# Shaping a nanobody against an L7Ae family protein

The target is a ribosomal protein L7Ae family protein from Candidatus Cloacimonadota: MNPKILTLMQFARKAGKLVSGFNACERAIDKKDIFLLILALDSSERTREKMKKMAANSGISTSVIETGSQAEISSALGLPLTGVFGIKDKNFAGKIMEYWLSDTERRRH

The starting binder is a 115-residue nanobody, numbered sequentially along its chain: EVQLVESGGGLVQTGDSLRLSCAASGSAFKTYALAWFRQAPGKQRELVARVIVADILTYADFAKVRFTISRDTAKQTVYLQMSSLRPEDTAVYYCAVYYASDTYWGQGTQVTVSS

Folding the sequences together gives this model.
Amino acid sequence: MNPKILTLMQFARKAGKLVSGFNACERAIDKKDIFLLILALDSSERTREKMKKMAANSGISTSVIETGSQAEISSALGLPLTGVFGIKDKNFAGKIMEYWLSDTERRRH
Amino acid sequence: EVQLVESGGGLVQTGDSLRLSCAASGSAFKTYALAWFRQAPGKQRELVARVIVADILTYADFAKVRFTISRDTAKQTVYLQMSSLRPEDTAVYYCAVYYASDTYWGQGTQVTVSS
């Protein structure tokens, strides 16, 4: 996982702009508060597909990325183990997306 | 599956303007990041401009003043408006769409800027 993404997630949490866990992210998507969902790669396929469907139906431009592991991300954030995270701020979301896209573009060009 | 079709390339002269278009299939623009890249002969592909969630825009340094990325969600189209074109802008220009963990690329459109 790109450590710059982890750092930005830590900053977002410190600023009160990160939600964690399936239920909290579900509620935040319903309130149109989420600009970016981050799904750990070791989350179940069912969980990832449910969250992707919710993001697609959200009514705002909610993007989804899949990266890292539940343990890696939860530990870095000081949170209970979970594989679902949401970013409530468009600037944090944009910066995280930029780093993720740069890594993906190098591998998938 | 997402399909992308670029258009609007061609041969132009230094100082000219040109507008590139990229049409995407389905609802690709609702939740995605959209970008233009270019690749000149013998060079690595480089980012030109990107629009990310909630219309956050990113430009490469060479594009900040002269190029504008925009999108029309109703037409499912992303645009690159290029002004004050220079010979060094000569390249194949590619549209890219990002969805979940996948990136989709168009086949590219050639832009050639003569002196």
């Amino acid at each position: 996982m790109n450590p710059k993404i982890l750092t930005l997630m830590q900053f977002a949490r410190k600023a009160g702009k990160l939600v964690s866990g399936f239920n909290a992210c579900e509620r935040a998507i319903d309130k149109k508060d989420i600009f970016l969902l981050i799904l750990a790669l070791d989350s179940s396929e069912r969980t990832r597909e449910k969250m992707k469907k919710m993001a697609a139906n959200s009514g705002i431009s909610t993007s989804v990325i899949e990266t890292g592991s539940q343990a890696e991300i939860s530990s870095a954030l000081g949170l209970p183990l979970t594989g679902v995270f949401g970013i409530k701020d468009k600037n944090f979301a944009g910066k995280i997306m930029e780093y993720w896209l740069s890594d993906t573009e190098r591998r998938r060009h | 599956e997402v399909q992308l079709v670029e258009s609007g390339g061609g041969l132009v002269q230094t100082g000219d303007s040109l507008r590139l278009s990229c049409a995407a299939s389905g609802s690709a623009f609702k939740t995605y990041a959209l970008a233009w890249f270019r690749q000149a002969p013998g060079k690595q592909r480089e980012l030109v401009a990107r629009v990310i969630v909630a219309d956050i825009l990113t430009y490469a340094d060479f594009a900040k003043v002269r190029f504008t990325i925009s999108r029309d969600t109703a037409k499912q189209t992303v645009y690159l408006q290029m002004s004050s074109l220079r010979p060094e802008d000569t390249a194949v220009y590619y549209c890219a769409v990002y969805y979940a963990s996948d990136t989709y690329w168009g086949q590219g459109t050639q832009v050639t800027v003569s002196s």

The site spans a target helix carrying Glu98, Leu101 and Glu105, a strand from Ser63 to Glu66 with the loop before it, and a helix bearing Lys52. All structures and binding outcomes here are computed, with nothing measured. Each candidate is built on the best design so far and compared with it, and only improvements carry forward.

## The Ser61 loop and the Glu98 helix

Is K30R/T58V affinity-enhancing, affinity-reducing or neutral? Binder Lys30 grazes target Ala56 and Ser61, and binder Thr58 grazes target Glu98.

Result: Predicted to be affinity-enhancing, so both substitutions stay. Arg30 packs against target Gly59 and Ile60 and makes a backbone hydrogen bond with Ser61, while Val58 rests on Glu98. Either closer fit could be responsible.

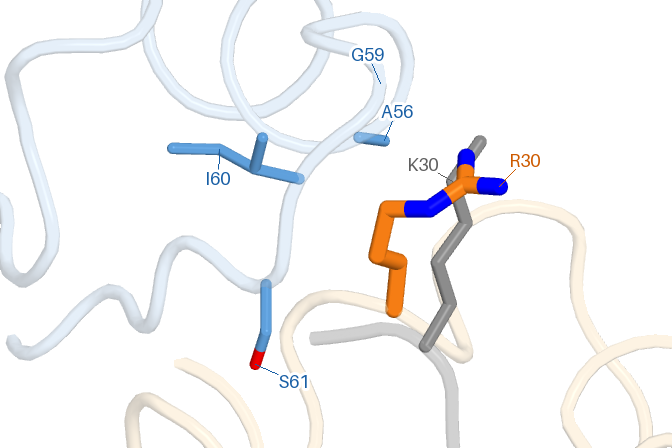
K30R beside target Gly59, Ile60 and Ser61, with the old side chain gray, the new one orange and target residues blue. Dashes in these pictures mark polar contacts in a single prediction; a bond that most other predictions lack is treated as absent in the text.

Is R50V/I52R likely to gain or lose affinity? Binder Arg50 forms salt bridges with target Glu98 and Glu105 and lies against Leu101. Binder Ile52 touches target Gly94 and Glu98.

Result: A large predicted loss, with no reliable binding pose. Valine cannot pair with the glutamates, and an arginine at 52 apparently does not compensate.

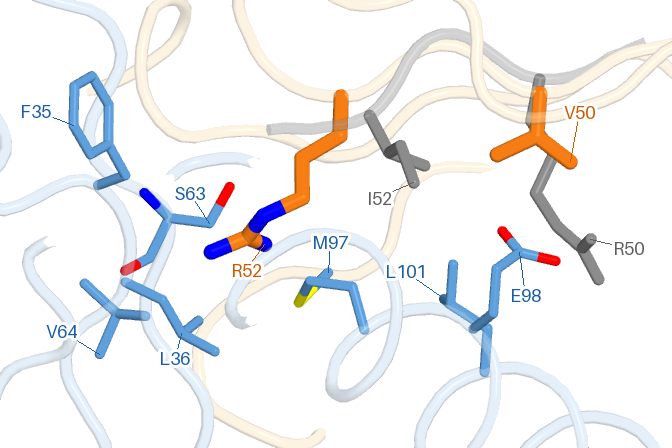
R50V/I52R overlaid on the earlier pose, near target Met97, Glu98 and Leu101.

If the binder acquires A33P/R50P, which way does binding move? Its Ala33 brushes target Met97 and Leu101, and its Arg50 pairs with the two glutamates.

Result: Sharply downward in the prediction, with no dependable pose. The salt bridges are again forfeited, and prolines, lacking a backbone NH, may also disturb the nanobody's strands.

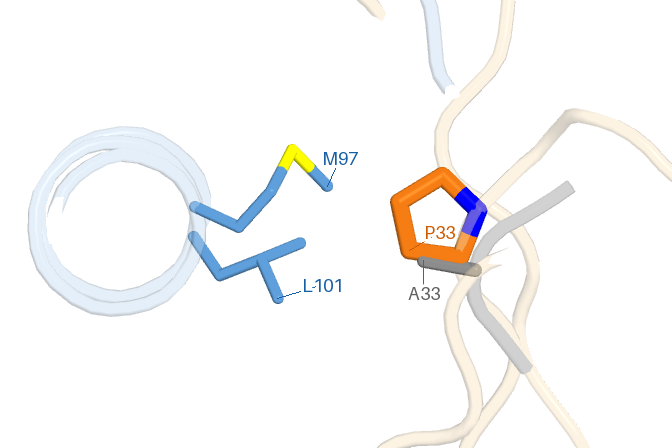
A33P overlaid on the earlier pose, beside target Met97 and Leu101.

How would you categorise A33W/A100Y? Binder Ala33 sits near target Leu101. Binder Ala100 touches target Lys52 and Glu66 and shares a backbone hydrogen bond with Val64.

Result: Strongly affinity-reducing, as modelled, and the pose is unresolved. One or both rings probably need more room than alanine leaves.

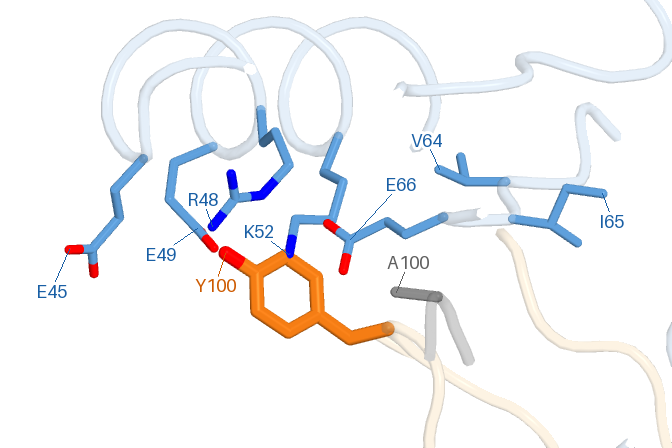
A100Y overlaid on the earlier pose, among target Lys52, Val64 and Glu66.

## CDR2 and CDR3 along the helix

Does V53I/T103Y stand to gain or lose affinity? In CDR2, Val53 nestles against target Phe35, Ala93 and Met97. In CDR3, Thr103 only skims target Thr104.

Result: It is expected to lose affinity. Tyr103 reaches target Leu101 and hydrogen bonds to Glu105, but the pose shifts. Ile53 now meets Lys90 and Ala93, and binder Arg30 leaves Gly59 and Ile60. The new contacts seem not to repay those given up.

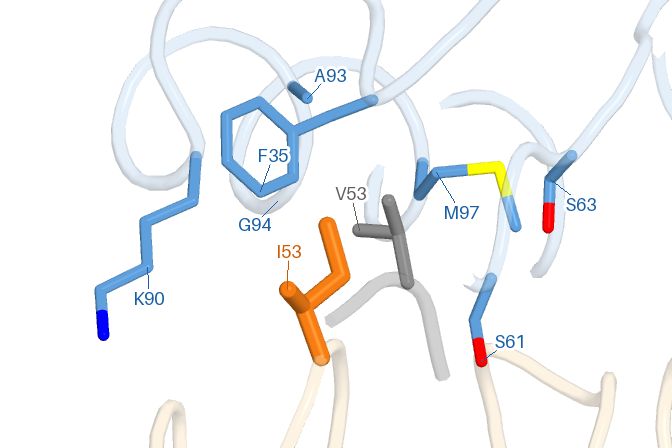
V53I near target Phe35, Lys90, Ala93 and Met97.

Where would V53I/Y98I take binding? Binder Val53 occupies that same nonpolar patch, while binder Tyr98 lies on target Leu101 and Glu105, hydrogen bonding to the latter.

Result: Far downward, the prediction says. Ile53 keeps valine's partners and adds target Leu36 and Ser63. Ile98 touches Trp100 and Leu101 but lets go of Glu105, and binder Arg30 loses its bond to Ser61. The missing ring is a plausible cause, though it is not tested alone.

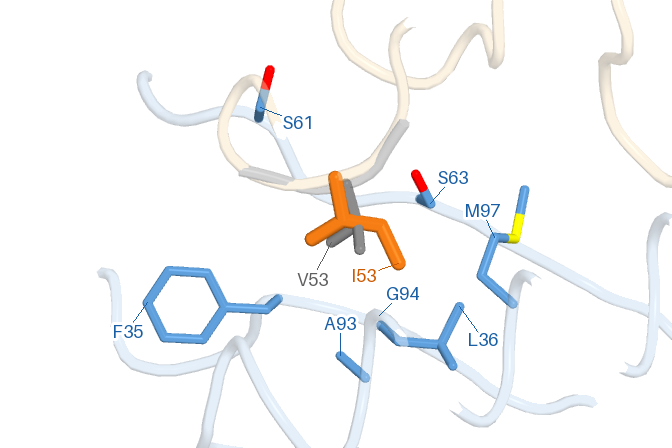
V53I among target Phe35, Leu36, Ala93 and Met97.

Is I52R/I56Q enhancing, reducing or neutral? Binder Ile52 rests on target Gly94 and Glu98, and binder Ile56 has only glancing contact with Lys90 and Gly94.

Result: Predicted to reduce affinity greatly. Arg52 forms a salt bridge with target Glu98 and Gln56 bonds to the Lys90 backbone, while binder Arg30 loses its Ser61 bond. Polar groups must shed water to bind, and these may not recover that cost.

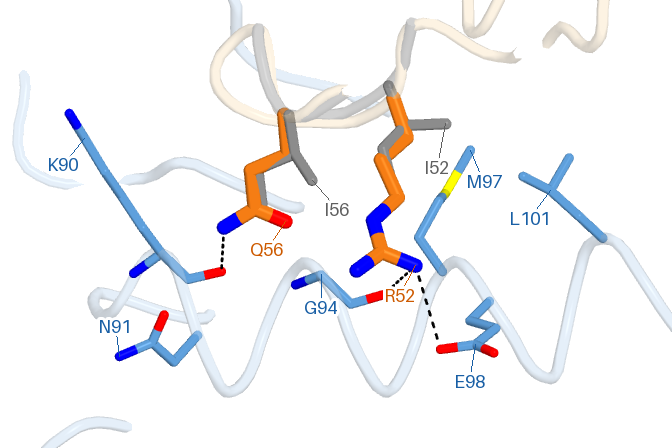
I52R/I56Q beside target Lys90, Gly94 and Glu98.

## CDR1 and the Leu101 patch

Is R30T likely to gain or lose affinity? Binder Arg30 lies along target Gly59 and Ile60, with a backbone hydrogen bond involving Ser61.

Result: A loss is predicted. Thr30 hardly reaches Ser61, and the hydrogen bonds from binder Arg71 to Ser61 and binder Ala100 to Val64 disappear too. The long arginine probably steadies this whole edge.

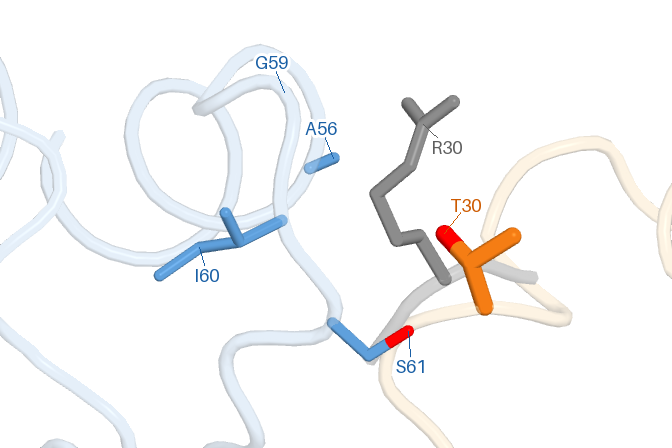
R30T beside target Gly59, Ile60 and Ser61.

With V58N/Y98F, which way does binding go? Binder Val58 touches target Glu98, and binder Tyr98 covers Leu101 and hydrogen bonds to Glu105.

Result: Upward in the prediction, and both are kept. Asn58 hydrogen bonds to target Glu98, although binder Arg50 loses its salt bridge there. Phe98 spreads over target Trp100, Leu101 and Thr104. Credit cannot be divided, but the tyrosine hydroxyl looks dispensable.

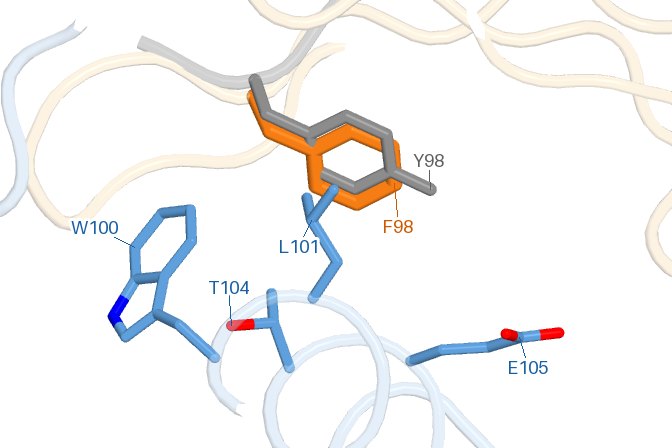
Y98F against target Trp100, Leu101, Thr104 and Glu105.

Which category fits A28L/F98I? Binder Ala28 just brushes target Ala56, and binder Phe98 sits on Trp100, Leu101 and Thr104.

Result: Heavily affinity-reducing, as computed. Leu28 packs against target Ala56, but Ile98 falls short of Thr104. Both candidates with Ile98 fare badly, suggesting that a flat ring suits this surface better than a branched chain, though each carries a second substitution.

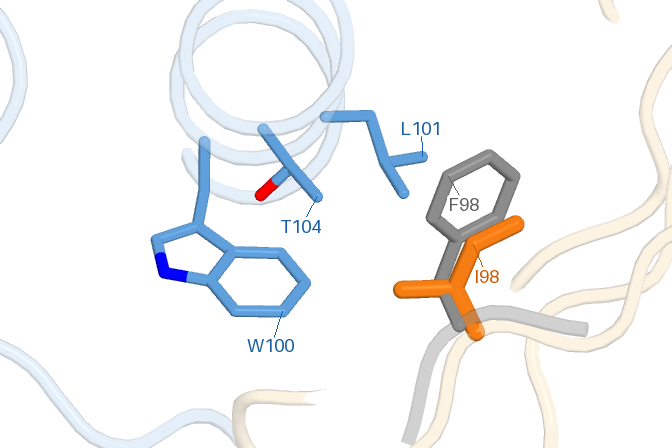
F98I against target Trp100, Leu101 and Thr104.

Should T31S gain or lose affinity? Binder Thr31, in CDR1, packs among target Ala55, Ala56, Thr62 and Val64.

Result: It is predicted to gain, and Ser31 stays. The serine hydrogen bonds to the target Thr62 backbone, and binder Tyr99 now touches Val64. Shedding a methyl group probably lets the hydroxyl settle into a better position.

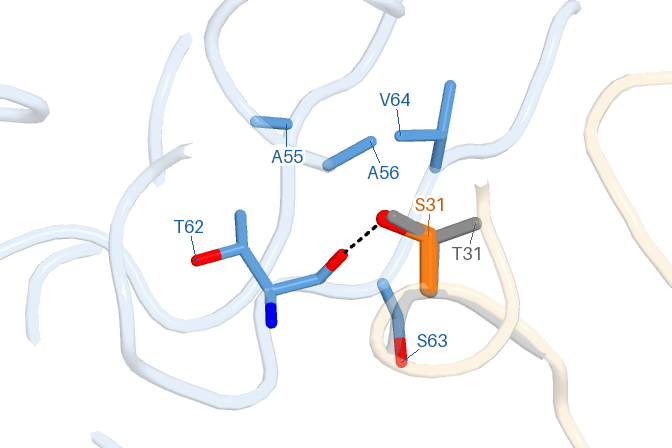
T31S among target Ala55, Ala56, Thr62 and Val64.

## Around the Val64 strand

If I52L/S101K is added, where does binding head? Binder Ile52 now touches just Gly94 on the target, and binder Ser101 hydrogen bonds to Glu66.

Result: Upward, by prediction, so both carry forward. Leu52 packs on target Met97 and Glu98, while binder Asn58 loses its hold on Glu98. Lys101 lies against target Leu41 and forms a salt bridge with Glu66, despite the like charge of Arg48 nearby. Better packing, the charge pair or both could account for the gain.

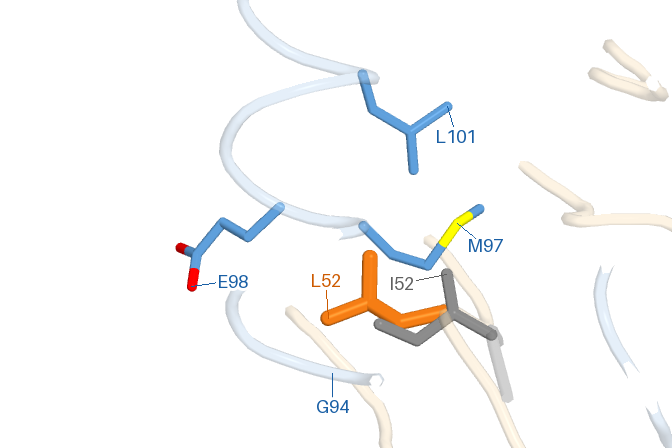
I52L beside target Gly94, Met97 and Glu98.

Is S31N/A100G enhancing, reducing or neutral? Binder Ser31 bonds to the target Thr62 backbone. Binder Ala100 touches Glu66 and pairs backbone to backbone with Val64 and Glu66.

Result: Predicted to be affinity-reducing. Asn31 bonds to the backbones of target Ala56 and Thr62, and Gly100 keeps the strand pairing. However, binder Lys101 loses its salt bridge and Leu52 parts from Glu98. The larger asparagine may fit this spot less comfortably.

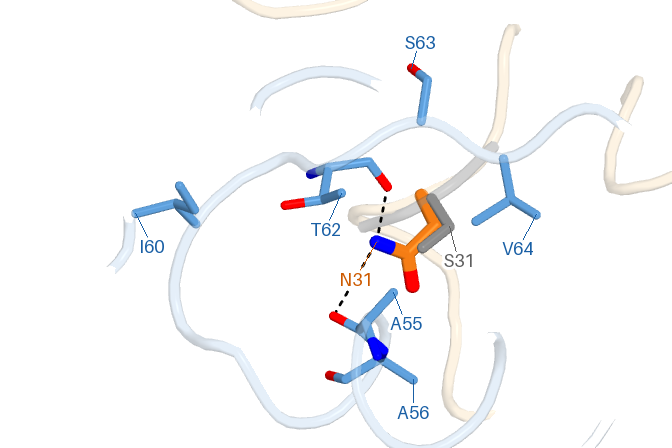
S31N among target Ala56, Thr62 and Val64.

Is Y99G likely to gain or lose affinity? Binder Tyr99, in CDR3, packs against target Lys52 and Val64.

Result: A steep predicted loss, leaving no trustworthy pose. Glycine removes the ring and loosens the backbone right beside the strand pairing, so Tyr99 probably serves as an anchor.

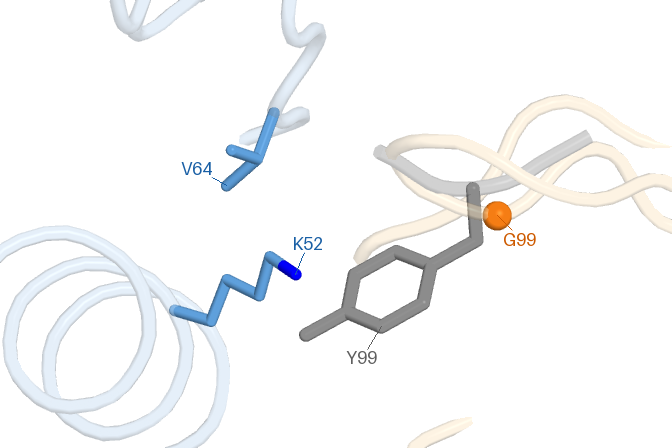
Y99G beside target Lys52 and Val64.

Which direction would S27W move binding? Binder Ser27, in CDR1, makes only faint contact with target Ala56.

Result: Downward, as modelled. Trp27 covers target Lys52, Lys53 and Ala56, but binder Arg30 loses its hydrogen bond to Gly59, Leu52 leaves Glu98 and Val53 leaves Met97. Bulk at the rim may nudge the binder off better contacts.

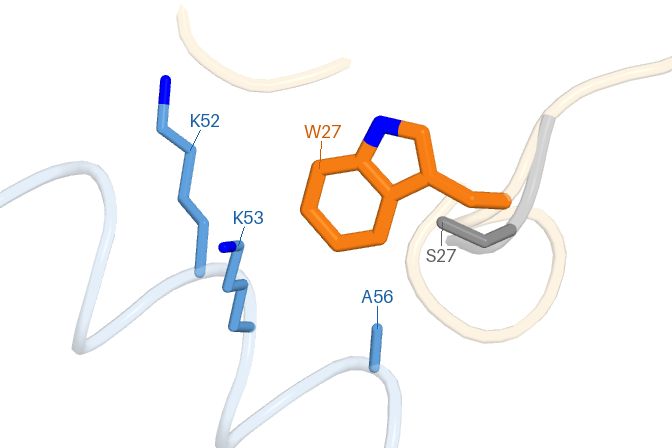
S27W against target Lys52, Lys53 and Ala56.

How does A100G alone classify? Binder Ala100 rests its methyl on target Glu66 while its backbone pairs with Val64 and Glu66.

Result: Predicted to be roughly affinity-neutral, so alanine stays. Gly100 preserves the backbone bonds, which seem to matter more than the methyl. Binder Lys101 loses its salt bridge here too, at little apparent cost. That points to Asn31 as the likelier cause of the S31N/A100G decline.

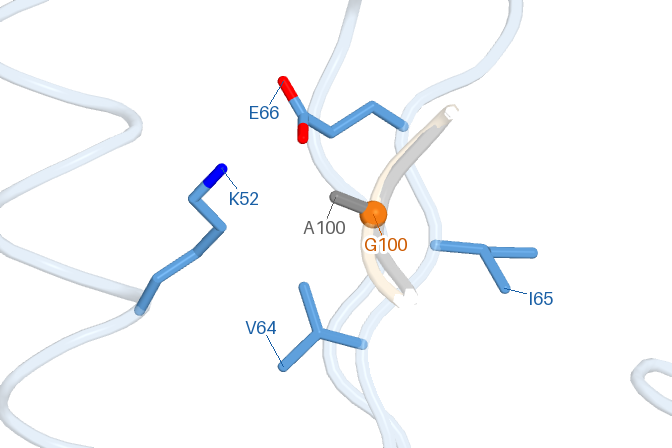
A100G beside target Val64, Ile65 and Glu66.

## What this target wants

The best design overall carries K30R/T31S/I52L/T58N/Y98F/S101K. It has a confidently modelled interface and is predicted to bind far better than the starting nanobody.

Its sequence: EVQLVESGGGLVQTGDSLRLSCAASGSAFRSYALAWFRQAPGKQRELVARVLVADILNYADFAKVRFTISRDTAKQTVYLQMSSLRPEDTAVYYCAVFYAKDTYWGQGTQVTVSS

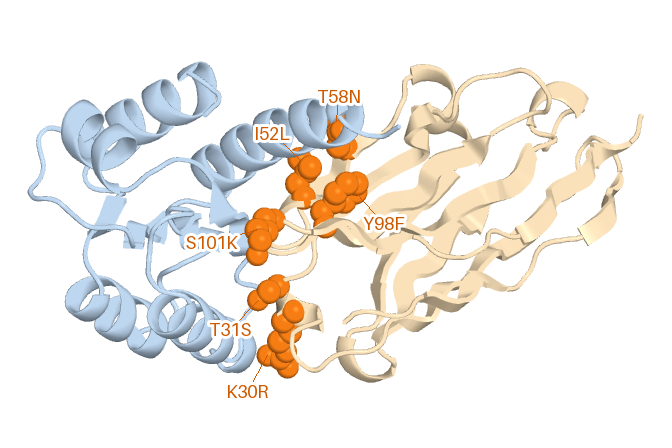
The final complex, with the target pale blue, the binder pale orange and side chains that differ from the start as orange spheres.

Along the target's strand and loop, the predictions favor binder residues that engage the backbone: a long arginine at 30 reaching Gly59, a small serine at 31 bonding to Thr62, and alanine or glycine at 100 pairing with Val64 and Glu66. Binder Tyr99 supports this arrangement by packing on Lys52 and Val64. Lysine at 101 fits beside Glu66, though its salt bridge appears optional.

Along the Leu101 helix, they favor an aromatic ring at binder position 98, Arg50 facing target Glu105, and nonpolar Leu52 and Val53 against Met97. Much of this evidence comes from paired substitutions, so it is less certain.

The predictions argue against removing Tyr99, shortening Arg30 or adding tryptophan at 27. More tentatively, they disfavor replacing Arg50, proline or bulk at 33, bulk at 100, asparagine at 31, arginine at 52, and isoleucine at 53 or 98. A new contact seems worthwhile only when the rest of the interface stays well seated.